Designing a minibinder against a CaMKII association domain

The target was a eukaryotic protein containing an association domain of the kind found in calcium/calmodulin-dependent protein kinase II (CaMKII), where it assembles kinase subunits into rings. The binding site combined an exposed loop, a helical stretch bearing aromatic side chains, and a short loop just beyond it.

Target sequence: MSPNNVETELIELNQKLLNGIAAGNYELYESLIDASITCFEPEAVGHLVEGHEFHKYYFDLPTSSNPVNTTMVRPHVRLLGEDAAVVCYARLTQTLDEDGAPTTAFCEETRVWQKVAGLWKNVHVHRSVN

Starting binder, 94 residues: MRDRLSEREREELERMLRELVRRFLGADLEVHRVYVRDGRLVFAAGRARGPDFDNRLLIIARRDRDGEILSALIIWYDEREREQRFKKVKVRER

Predicted starting complex, target first:
């Protein structure tokens, strides 16, 4: 049952990360990512972004107070030994537009998690939109 | 969500980005892509060249409701130092 417990833990950590991003909670985000995280983002096509500065700029911007729901669709965890894992899913983000109408955004994500000093940290993300 | 840009709007954004890069980096920016998200966030990629600068750039900028750039983060990879570099610029206080 140990692999199922680790897979469940990683799904929960990944959901917590996504919720923190949606809430603009930089302290939570920073606690779950590695300081030298690498990122492929649709906003940065052609560039591998390293570290926090790209995302900190976003977190420092004014945010909407509209409620946000983030769903991982069919998350899959692939364990790479005891200290690393890949978590893959489609991501649905549901919120309200400026008129109060529901909207849904979609992307696909691959996140690599690694134990760093006994704690799981997100060390890489690849986000793509269609 | 990416906003739709008219050709005129895209040209104006590109002009502003070229001015920003010239002002803060002393370089001439060739814009390869630009788009807007949520009306106020500008994302751009391109290449900037100057006397001591020749790099591909990623730019994220925030603008006010009049479309003027308030601040930006400029990112490039320094091939000689093998290091990602950042320059945060503030164009206007408010």
């Amino acid at each position: 049952m140990s692999p199922n417990n680790v897979e469940t833990e990683l799904i929960e950590l990944n959901q917590k990360l996504l919720n923190g991003i949606a809430a603009g909670n930089y302290e939570l985000y920073e606690s779950l990512i590695d300081a030298s995280i690498t990122c492929f983002e649709p906003e940065a096509v052609g560039h591998l972004v390293e570290g926090h500065e790209f995302h900190k700029y976003y977190f420092d911007l004014p945010t909407s107070s509209n409620p946000v729901n983030t769903t991982m669709v069919r998350p899959h965890v692939r364990l790479l030994g005891e200290d690393a894992a890949v978590v893959c899913y489609a991501r649905l983000t549901q919120t309200l537009d400026e008129d109060g109408a529901p909207t849904t955004a979609f992307c696909e994500e691959t996140r690599v998690w690694q134990k760093v000093a006994g704690l799981w940290k997100n060390v890489h993300v690849h986000r793509s939109v269609n | 969500m990416r906003d739709r840009l008219s050709e005129r709007e895209r040209e104006e954004l590109e002009r502003m980005l070229r001015e920003l890069v010239r002002r803060f980096l002393g370089a001439d920016l060739e814009v390869h892509r630009v788009y807007v998200r949520d009306g106020r966030l500008v994302f751009a990629a391109g290449r900037a060249r100057g006397p001591d600068f020749d790099n591909r750039l990623l730019i994220i900028a925030r603008r006010d409701r009049d479309g003027e750039i308030l601040s930006a983060l400029i990112i490039w990879y320094d091939e000689r130092e093998r290091e990602q570099r950042f320059k945060k610029v503030k164009v206007r206080e408010r």

On the target, the first loop ran from Pro42 to Glu50, the helical part included Glu53, Phe54, Tyr57 and Tyr58, and the following loop held Leu61 and Pro62. The binder faced this surface with side chains from five strands. Each variant made its substitutions in the working design, meaning the best binder up to that point, and was compared with it. All structures and binding effects here were computed, and only experiments could confirm them.

1. Once alanine in place of Val34 and methionine in place of Ile60 were introduced, the predicted interaction with the target strengthened. Position 34, on the first strand, made no consistent target contact with either side chain. Position 60, on the third, lay against the target's Phe54 and Tyr57 both before and after. Elsewhere, the binder's Arg33 gained a hydrogen bond to the backbone of target Val45 and its Arg56 settled against target His47, while its Tyr35 let go of target Glu43. Flexible methionine may have fitted the aromatic rings better than branched isoleucine, but the two substitutions arrived together, so neither could take the credit. Both entered the working design.

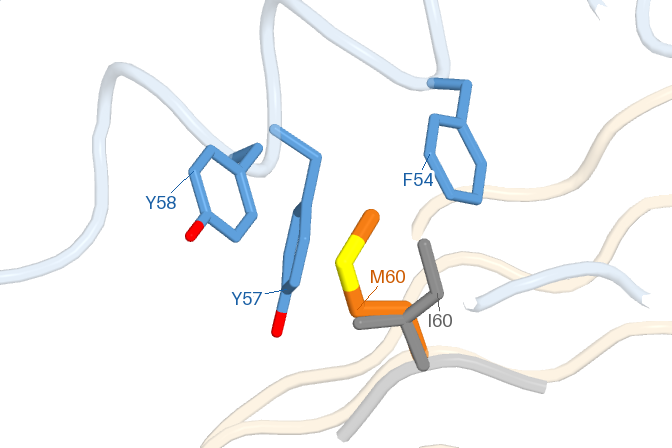
Methionine in place of Ile60 beside the target's Phe54, Tyr57 and Tyr58, with the old side chain gray, the new one orange and target residues blue. Here and below, any dashes link polar atoms that lie close in one sampled model; a bond that most other predictions lack is treated as absent in the text.

2. The variant with serine in place of Arg37 and histidine in place of Ala61 was predicted to bind far more weakly than the working design. Arg37, on the first strand, had formed a salt bridge with the target's Glu43 and a hydrogen bond with its Tyr58. Ala61, on the third, had only grazed the target's Tyr57. The variant could not be placed reliably on the target, leaving no new contacts to read. Serine is too short and lacks the charge to replace that salt bridge, and histidine needs much more room than alanine, so either could have been responsible. Neither was kept.

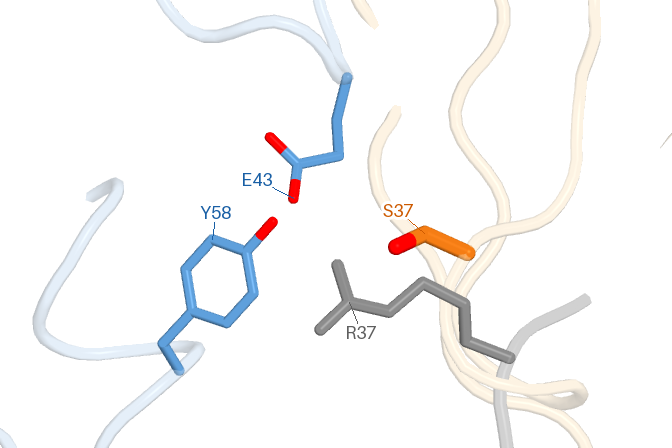
Serine in place of Arg37, shown with the target's Glu43 and Tyr58.

3. As far as binding the target went, valine in place of Ser71 was computed to be severely detrimental. This fourth-strand serine had hydrogen-bonded to the target's Tyr57 through both its backbone and its side chain. With valine, no trustworthy bound arrangement emerged. Valine has no polar group on its side chain, which suggested that the hydrogen bond mattered, although its branched shape may also have fitted poorly. Serine stayed.

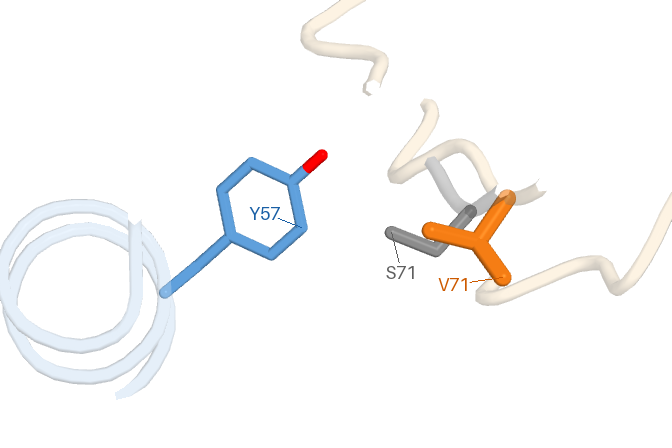
Valine in place of Ser71, next to the target's Tyr57.

4. The bottom line on asparagine in place of Arg56 was poorer predicted binding. From the third strand, arginine had reached the backbone of the target's Gly46 with a hydrogen bond and rested against its His47. Asparagine lost the bond and only brushed the histidine. The binder's Gln84 picked up contacts with target Leu48 and Val49, but these evidently did not compensate. Asparagine can donate hydrogen bonds too, so the likely problem was reach, and arginine was retained.

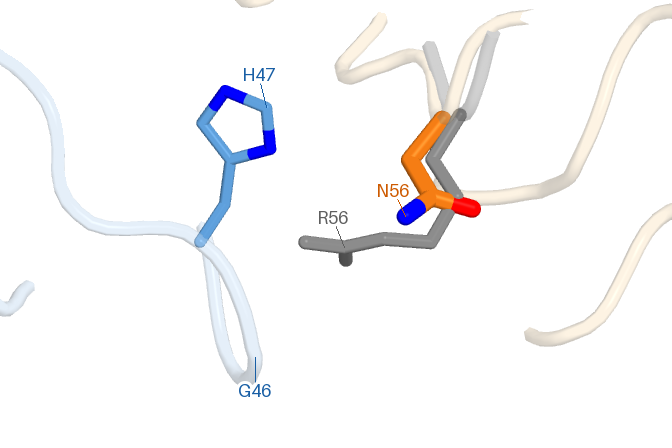
Asparagine in place of Arg56, with the target's Gly46 and His47.

5. Isoleucine in place of Leu41 pushed predicted binding upward. Both side chains lay against the target's Leu61 from the second strand, making a nonpolar pairing. The new contact appeared elsewhere, as a hydrogen bond from the backbone of the binder's Ala72 to the target's Tyr57. Isoleucine branches close to the backbone and generally suits strands, so it may have steadied the sheet, though the contacts at position 41 did not themselves explain the gain. This variant became the working design.

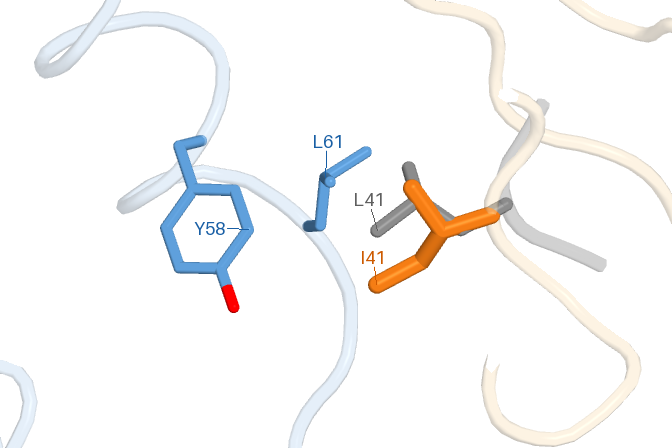
Isoleucine in place of Leu41, near the target's Tyr58 and Leu61.

6. With serine in place of Leu57, the modelled interaction weakened. This third-strand position made only glancing contact with the target's His47, whichever residue occupied it, so the interface offered no explanation. Neighbors along a strand point to opposite faces, and Leu57 sat between the target-facing Arg56 and Leu58. It may therefore have supported the binder's own core, a job for which small, polar serine is ill suited. The working design kept its leucine.

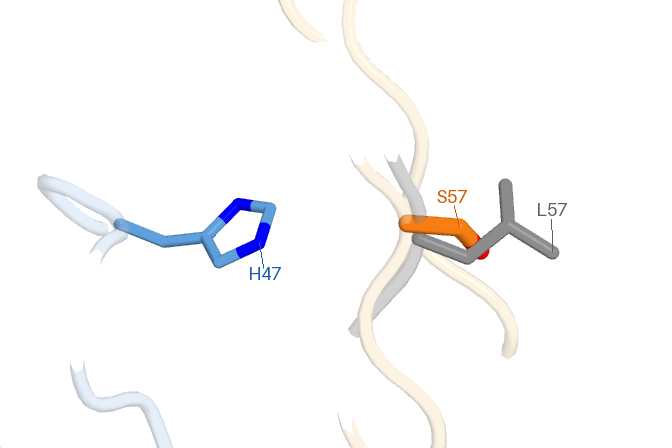
Serine in place of the binder's Leu57, shown with the target's His47.

7. Set against the working design, the variant with tyrosine in place of Phe86 was expected to bind about the same. On the fifth strand, either ring leaned on the target's Glu53. Tyrosine's hydroxyl added a hydrogen bond to the backbone of target Glu50, while the bond between the binder's Ala72 and target Tyr57 disappeared. The changes may have offset each other, or neither may have counted for much, since an exposed hydrogen bond often just replaces one to water. The substitution was not carried forward.

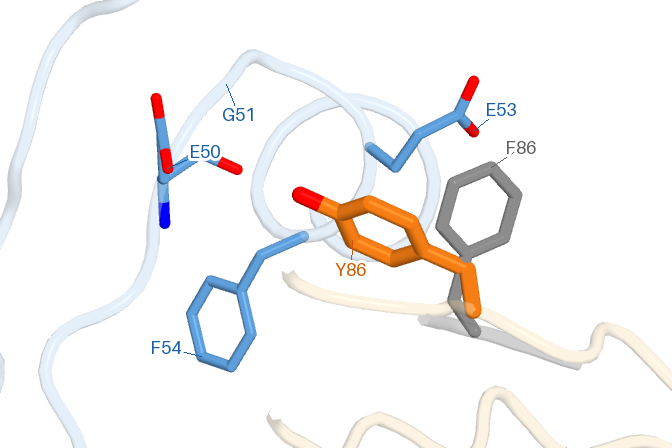
Tyrosine in place of Phe86, with the target's Glu50, Gly51, Glu53 and Phe54.

8. For binding to the target, leucine in place of Ala61 was predicted to be detrimental. Despite its extra bulk, leucine skimmed the target's Tyr57 no more substantially than alanine had. The binder's Lys88 gained a salt bridge with target Glu53, and its Ala72 lost the backbone bond to target Tyr57. One possible reading was that a larger residue crowded the binder's own structure while adding nothing to the interface. That would also fit the histidine in variant 2. Alanine remained.

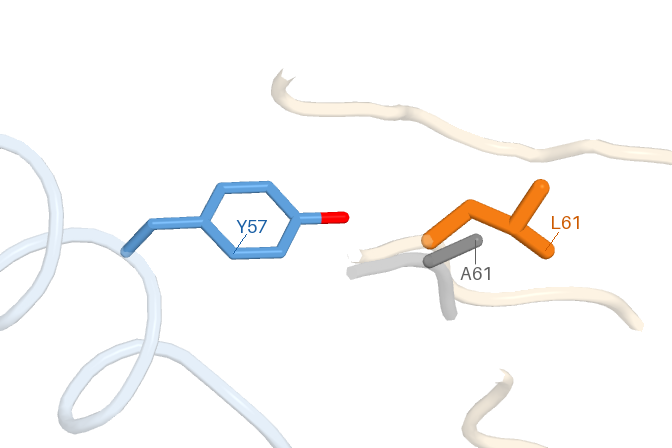
Leucine in place of the binder's Ala61, near the target's Tyr57.

9. The upshot of arginine in place of Ala61, together with alanine in place of Arg62, was much poorer predicted binding. Arg62, on the third strand, had made a backbone hydrogen bond to the target's Tyr57 and lain along its Leu61 and Pro62. The variant's position on the target was too uncertain to interpret. Alanine would cover little of that nonpolar patch, and arginine again put bulk at the binder's position 61. The two effects could not be separated, and both substitutions were dropped.

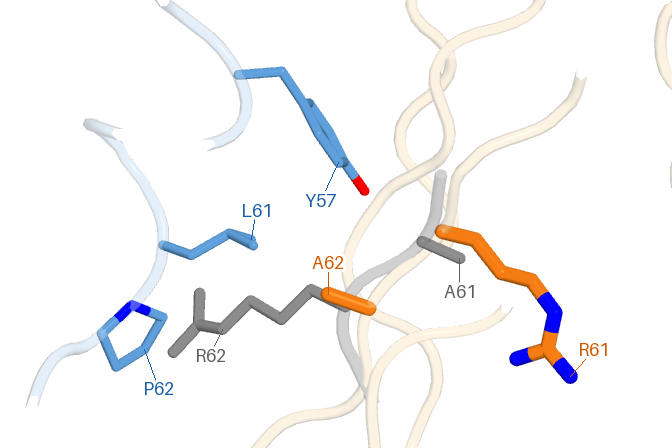
Alanine in place of Arg62 and arginine in place of Ala61, with the target's Tyr57, Leu61 and Pro62.

10. Tyrosine in place of Arg62 moved computed binding upward. The backbone hydrogen bond to the target's Tyr57 survived, and the side chain still met target Leu61 and Pro62. With the partners unchanged, any advantage presumably lay in the quality of the fit. An aromatic ring offers leucine and proline a broad, fairly rigid surface, whereas arginine offers a flexible chain with a charged tip. Tyr62 joined the working design.

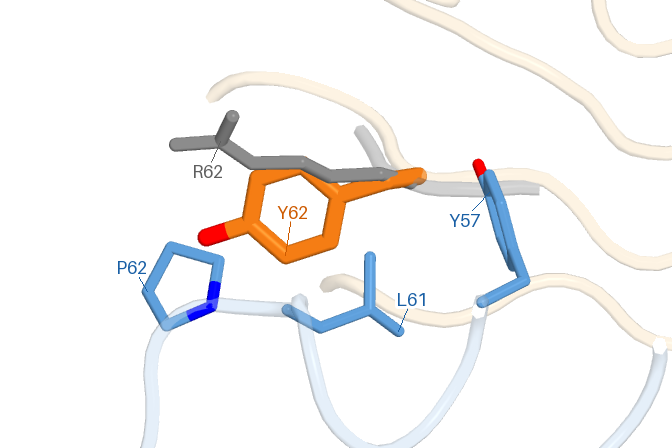
Tyrosine in place of Arg62, beside the target's Tyr57, Leu61 and Pro62.

11. Once leucine was introduced in place of Met60, the predicted interaction weakened sharply. In the working design, methionine by now touched the target's Tyr58 as well as Phe54 and Tyr57. Leucine kept Phe54 and Tyr57 but missed Tyr58, and the binder's Arg56 slipped off target His47. Both side chains are hydrophobic and similar in volume, so shape was the likely difference, with the longer, unbranched methionine extending farther among the rings. Met60 was kept.

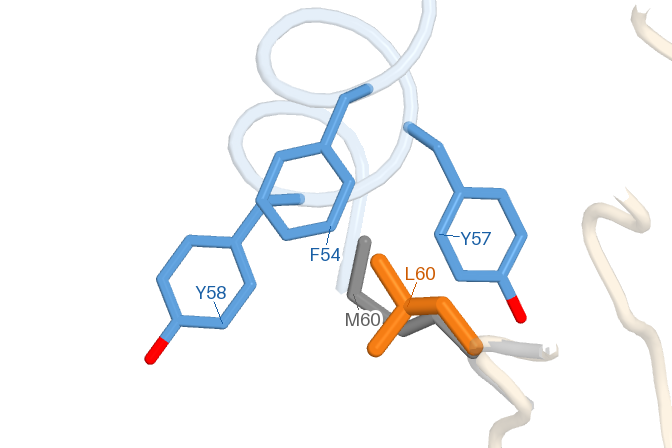
Leucine in place of Met60, with the target's Phe54, Tyr57 and Tyr58.

12. Compared with the working design, the variant carrying valine in place of Met60 and lysine in place of Ile75 was modelled as a far weaker binder. Methionine had spanned the target's aromatic cluster, and Ile75 had met target Phe54 from the fourth strand. No dependable complex was obtained for the variant. Valine shortened one hydrophobic side chain, while lysine brought a charge to a nonpolar contact. Either could plausibly have disrupted this patch, and neither was adopted.

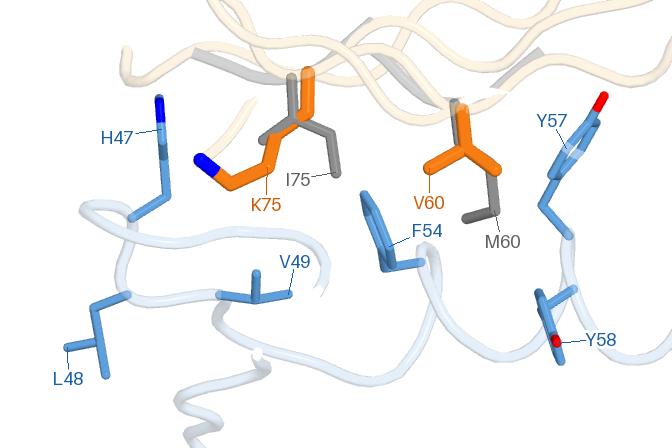
Valine in place of Met60 and lysine in place of Ile75, with the target's His47, Leu48, Val49, Phe54, Tyr57 and Tyr58.

13. Where binding was concerned, glutamate in place of Lys88 was computed to be highly detrimental. Both residues rested against the target's Tyr57 from the fifth strand, so no lost contact accounted for the drop. Charge was a plausible cause. The target's Glu53 was near enough to have paired with this lysine in variant 8, and a glutamate would tend to repel it. Lysine stayed in place.

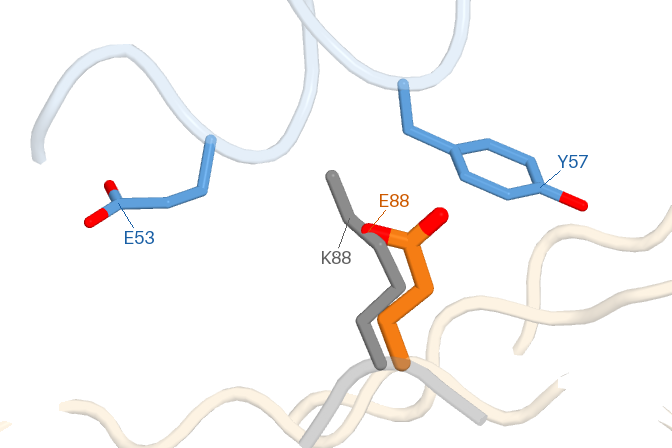
Glutamate in place of Lys88, shown with the target's Glu53 and Tyr57.

14. For tyrosine in place of Gln84, the bottom line was far poorer predicted binding. Glutamine, on the fifth strand, had touched the target's Glu50 and hydrogen-bonded to its backbone. Tyrosine instead lay against target His47, Leu48 and Val49, bonding to the backbone of Leu48. Meanwhile the binder's Leu58 lost contact with target Phe54, and its Arg37 came close to the like-charged Arg127 of the target. The large ring may have won its local contacts by shifting the binder out of a better overall fit. The variant was set aside.

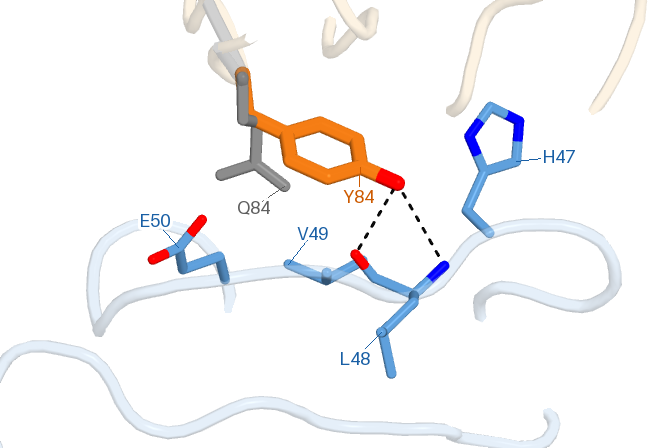
Tyrosine in place of Gln84, with the target's His47, Leu48, Val49 and Glu50.

15. Histidine in place of Ser71 nudged or pushed nothing away from its own partner, and predicted binding went upward. Histidine preserved the backbone and side-chain hydrogen bonds to the target's Tyr57 and also laid its ring against that residue. The neighboring Ala72 lost its backbone bond to the same tyrosine, which suggested that this bond was dispensable. Together with the valine in variant 3, the result implied that position 71 benefited from a hydrogen-bonding side chain and could use extra surface as well. His71 was carried forward.

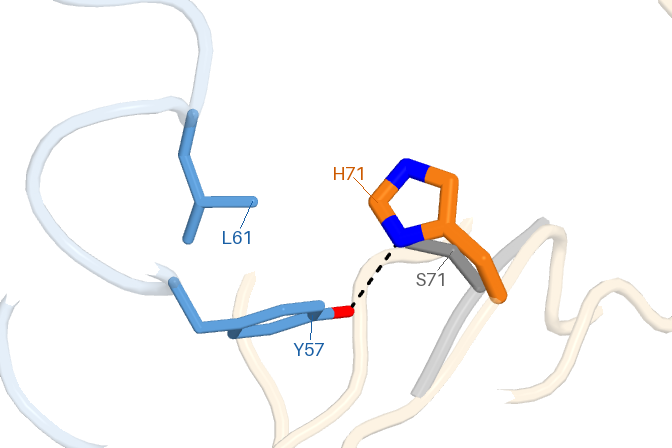
Histidine in place of Ser71, beside the target's Tyr57 and Leu61.

16. When lysine in place of Arg37 and tyrosine in place of Arg56 were introduced, the expected interaction weakened. Lysine kept the positive charge but gave up arginine's salt bridge and close contact with the target's Glu43, hydrogen-bonding to target Tyr58 instead. Tyr56 still rested on target His47 but, like the earlier asparagine, made no bond to the backbone of target Gly46. Arginine's long reach and forked tip may have helped at both positions, though their separate contributions were unknown. Both arginines were retained.

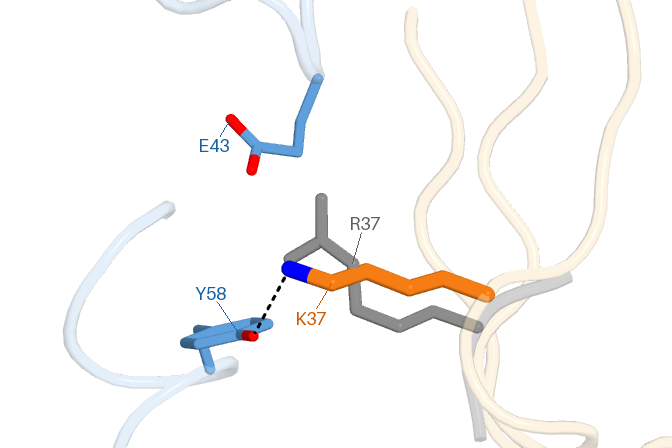
Lysine in place of Arg37, with the target's Glu43 and Tyr58.

17. The variant with serine in place of Phe86 and the working design were predicted to bind about equally. Serine traded the ring's contact with the target's Glu53 for a hydrogen bond to it, and the binder's Ala72 regained its backbone bond to target Tyr57. Since phenylalanine, tyrosine and serine all gave similar results, this position appeared tolerant of both size and polarity. The working design kept Phe86.

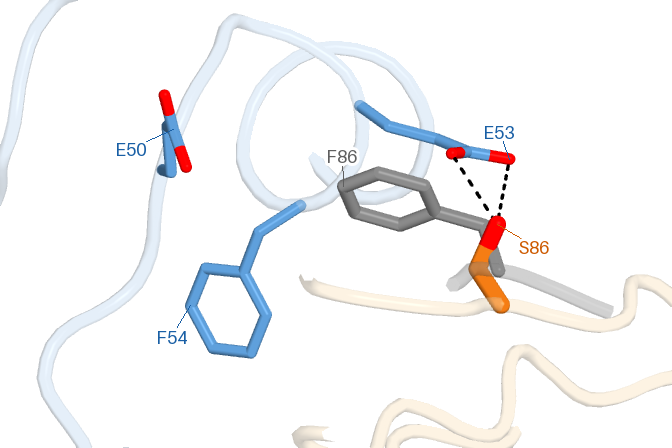
Serine in place of Phe86, shown with the target's Glu50, Glu53 and Phe54.

18. In terms of binding, glutamine in place of Leu58 combined with leucine in place of Lys88 was predicted to be very detrimental. Leu58, on the third strand, had touched the target's Ala44, His47 and Phe54. Glutamine held on to Ala44 and His47 and bonded to the backbone of target Val45, but lost Phe54. The binder's Phe43 also came away from target Tyr58. Leu88 still met target Tyr57, now without a positive charge near target Glu53. Reduced nonpolar contact and the missing charge could each have contributed, and neither substitution was kept.

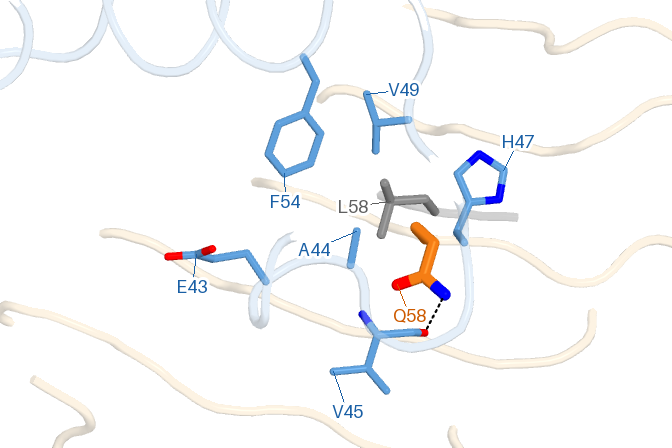
Glutamine in place of Leu58, with the target's Glu43, Ala44, Val45, His47, Val49 and Phe54.

The best design overall was variant 15, which carried Ala34, Ile41, Met60, Tyr62 and His71. It was predicted to bind far better than the starting binder, and its interface was modelled with confidence.

Final sequence: MRDRLSEREREELERMLRELVRRFLGADLEVHRAYVRDGRIVFAAGRARGPDFDNRLLIMAYRDRDGEILHALIIWYDEREREQRFKKVKVRER

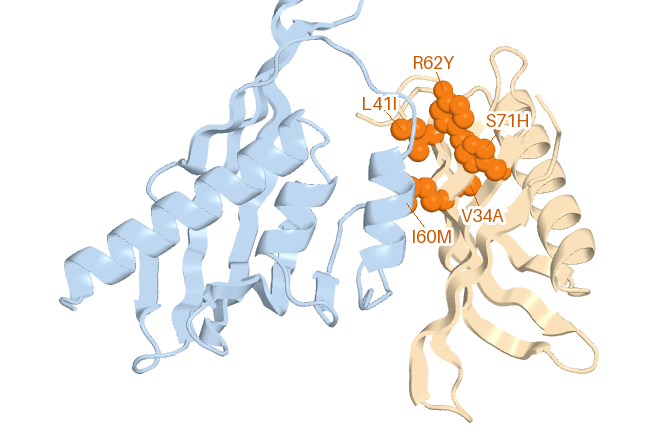
The whole final complex, with the target pale blue, the binder pale orange and the side chains that differ from the start shown as orange spheres.

For this target, the predictions favored a hydrophobic center covering its Phe54, Tyr57 and Tyr58. The binder supplied that with Phe43, Leu58, Met60, Leu73 and Ile75, and long, unbranched methionine did much better than leucine at position 60. The target's Tyr57 was best met by a side chain at binder position 71 that could both hydrogen-bond and lie against it, as histidine did. The target's Leu61 and Pro62 favored an aromatic ring at binder position 62, with isoleucine at 41 alongside.

Around that center, the favored side chains were long and polar. On the binder, Arg37 paired with target Glu43, Arg33, Arg56 and Gln84 bonded to the backbone of the target's first loop, and Lys88 lay on target Tyr57 near Glu53. Binder position 86 was forgiving. The predictions argued against bulk at binder position 61, valine at 71, a large ring at 84, a negative charge at 88 and small polar replacements at 56 or 57. Less certainly, because those substitutions came in pairs, they also discouraged replacing Arg37 or putting polar or charged residues at binder positions 58 and 75, facing the target's Phe54.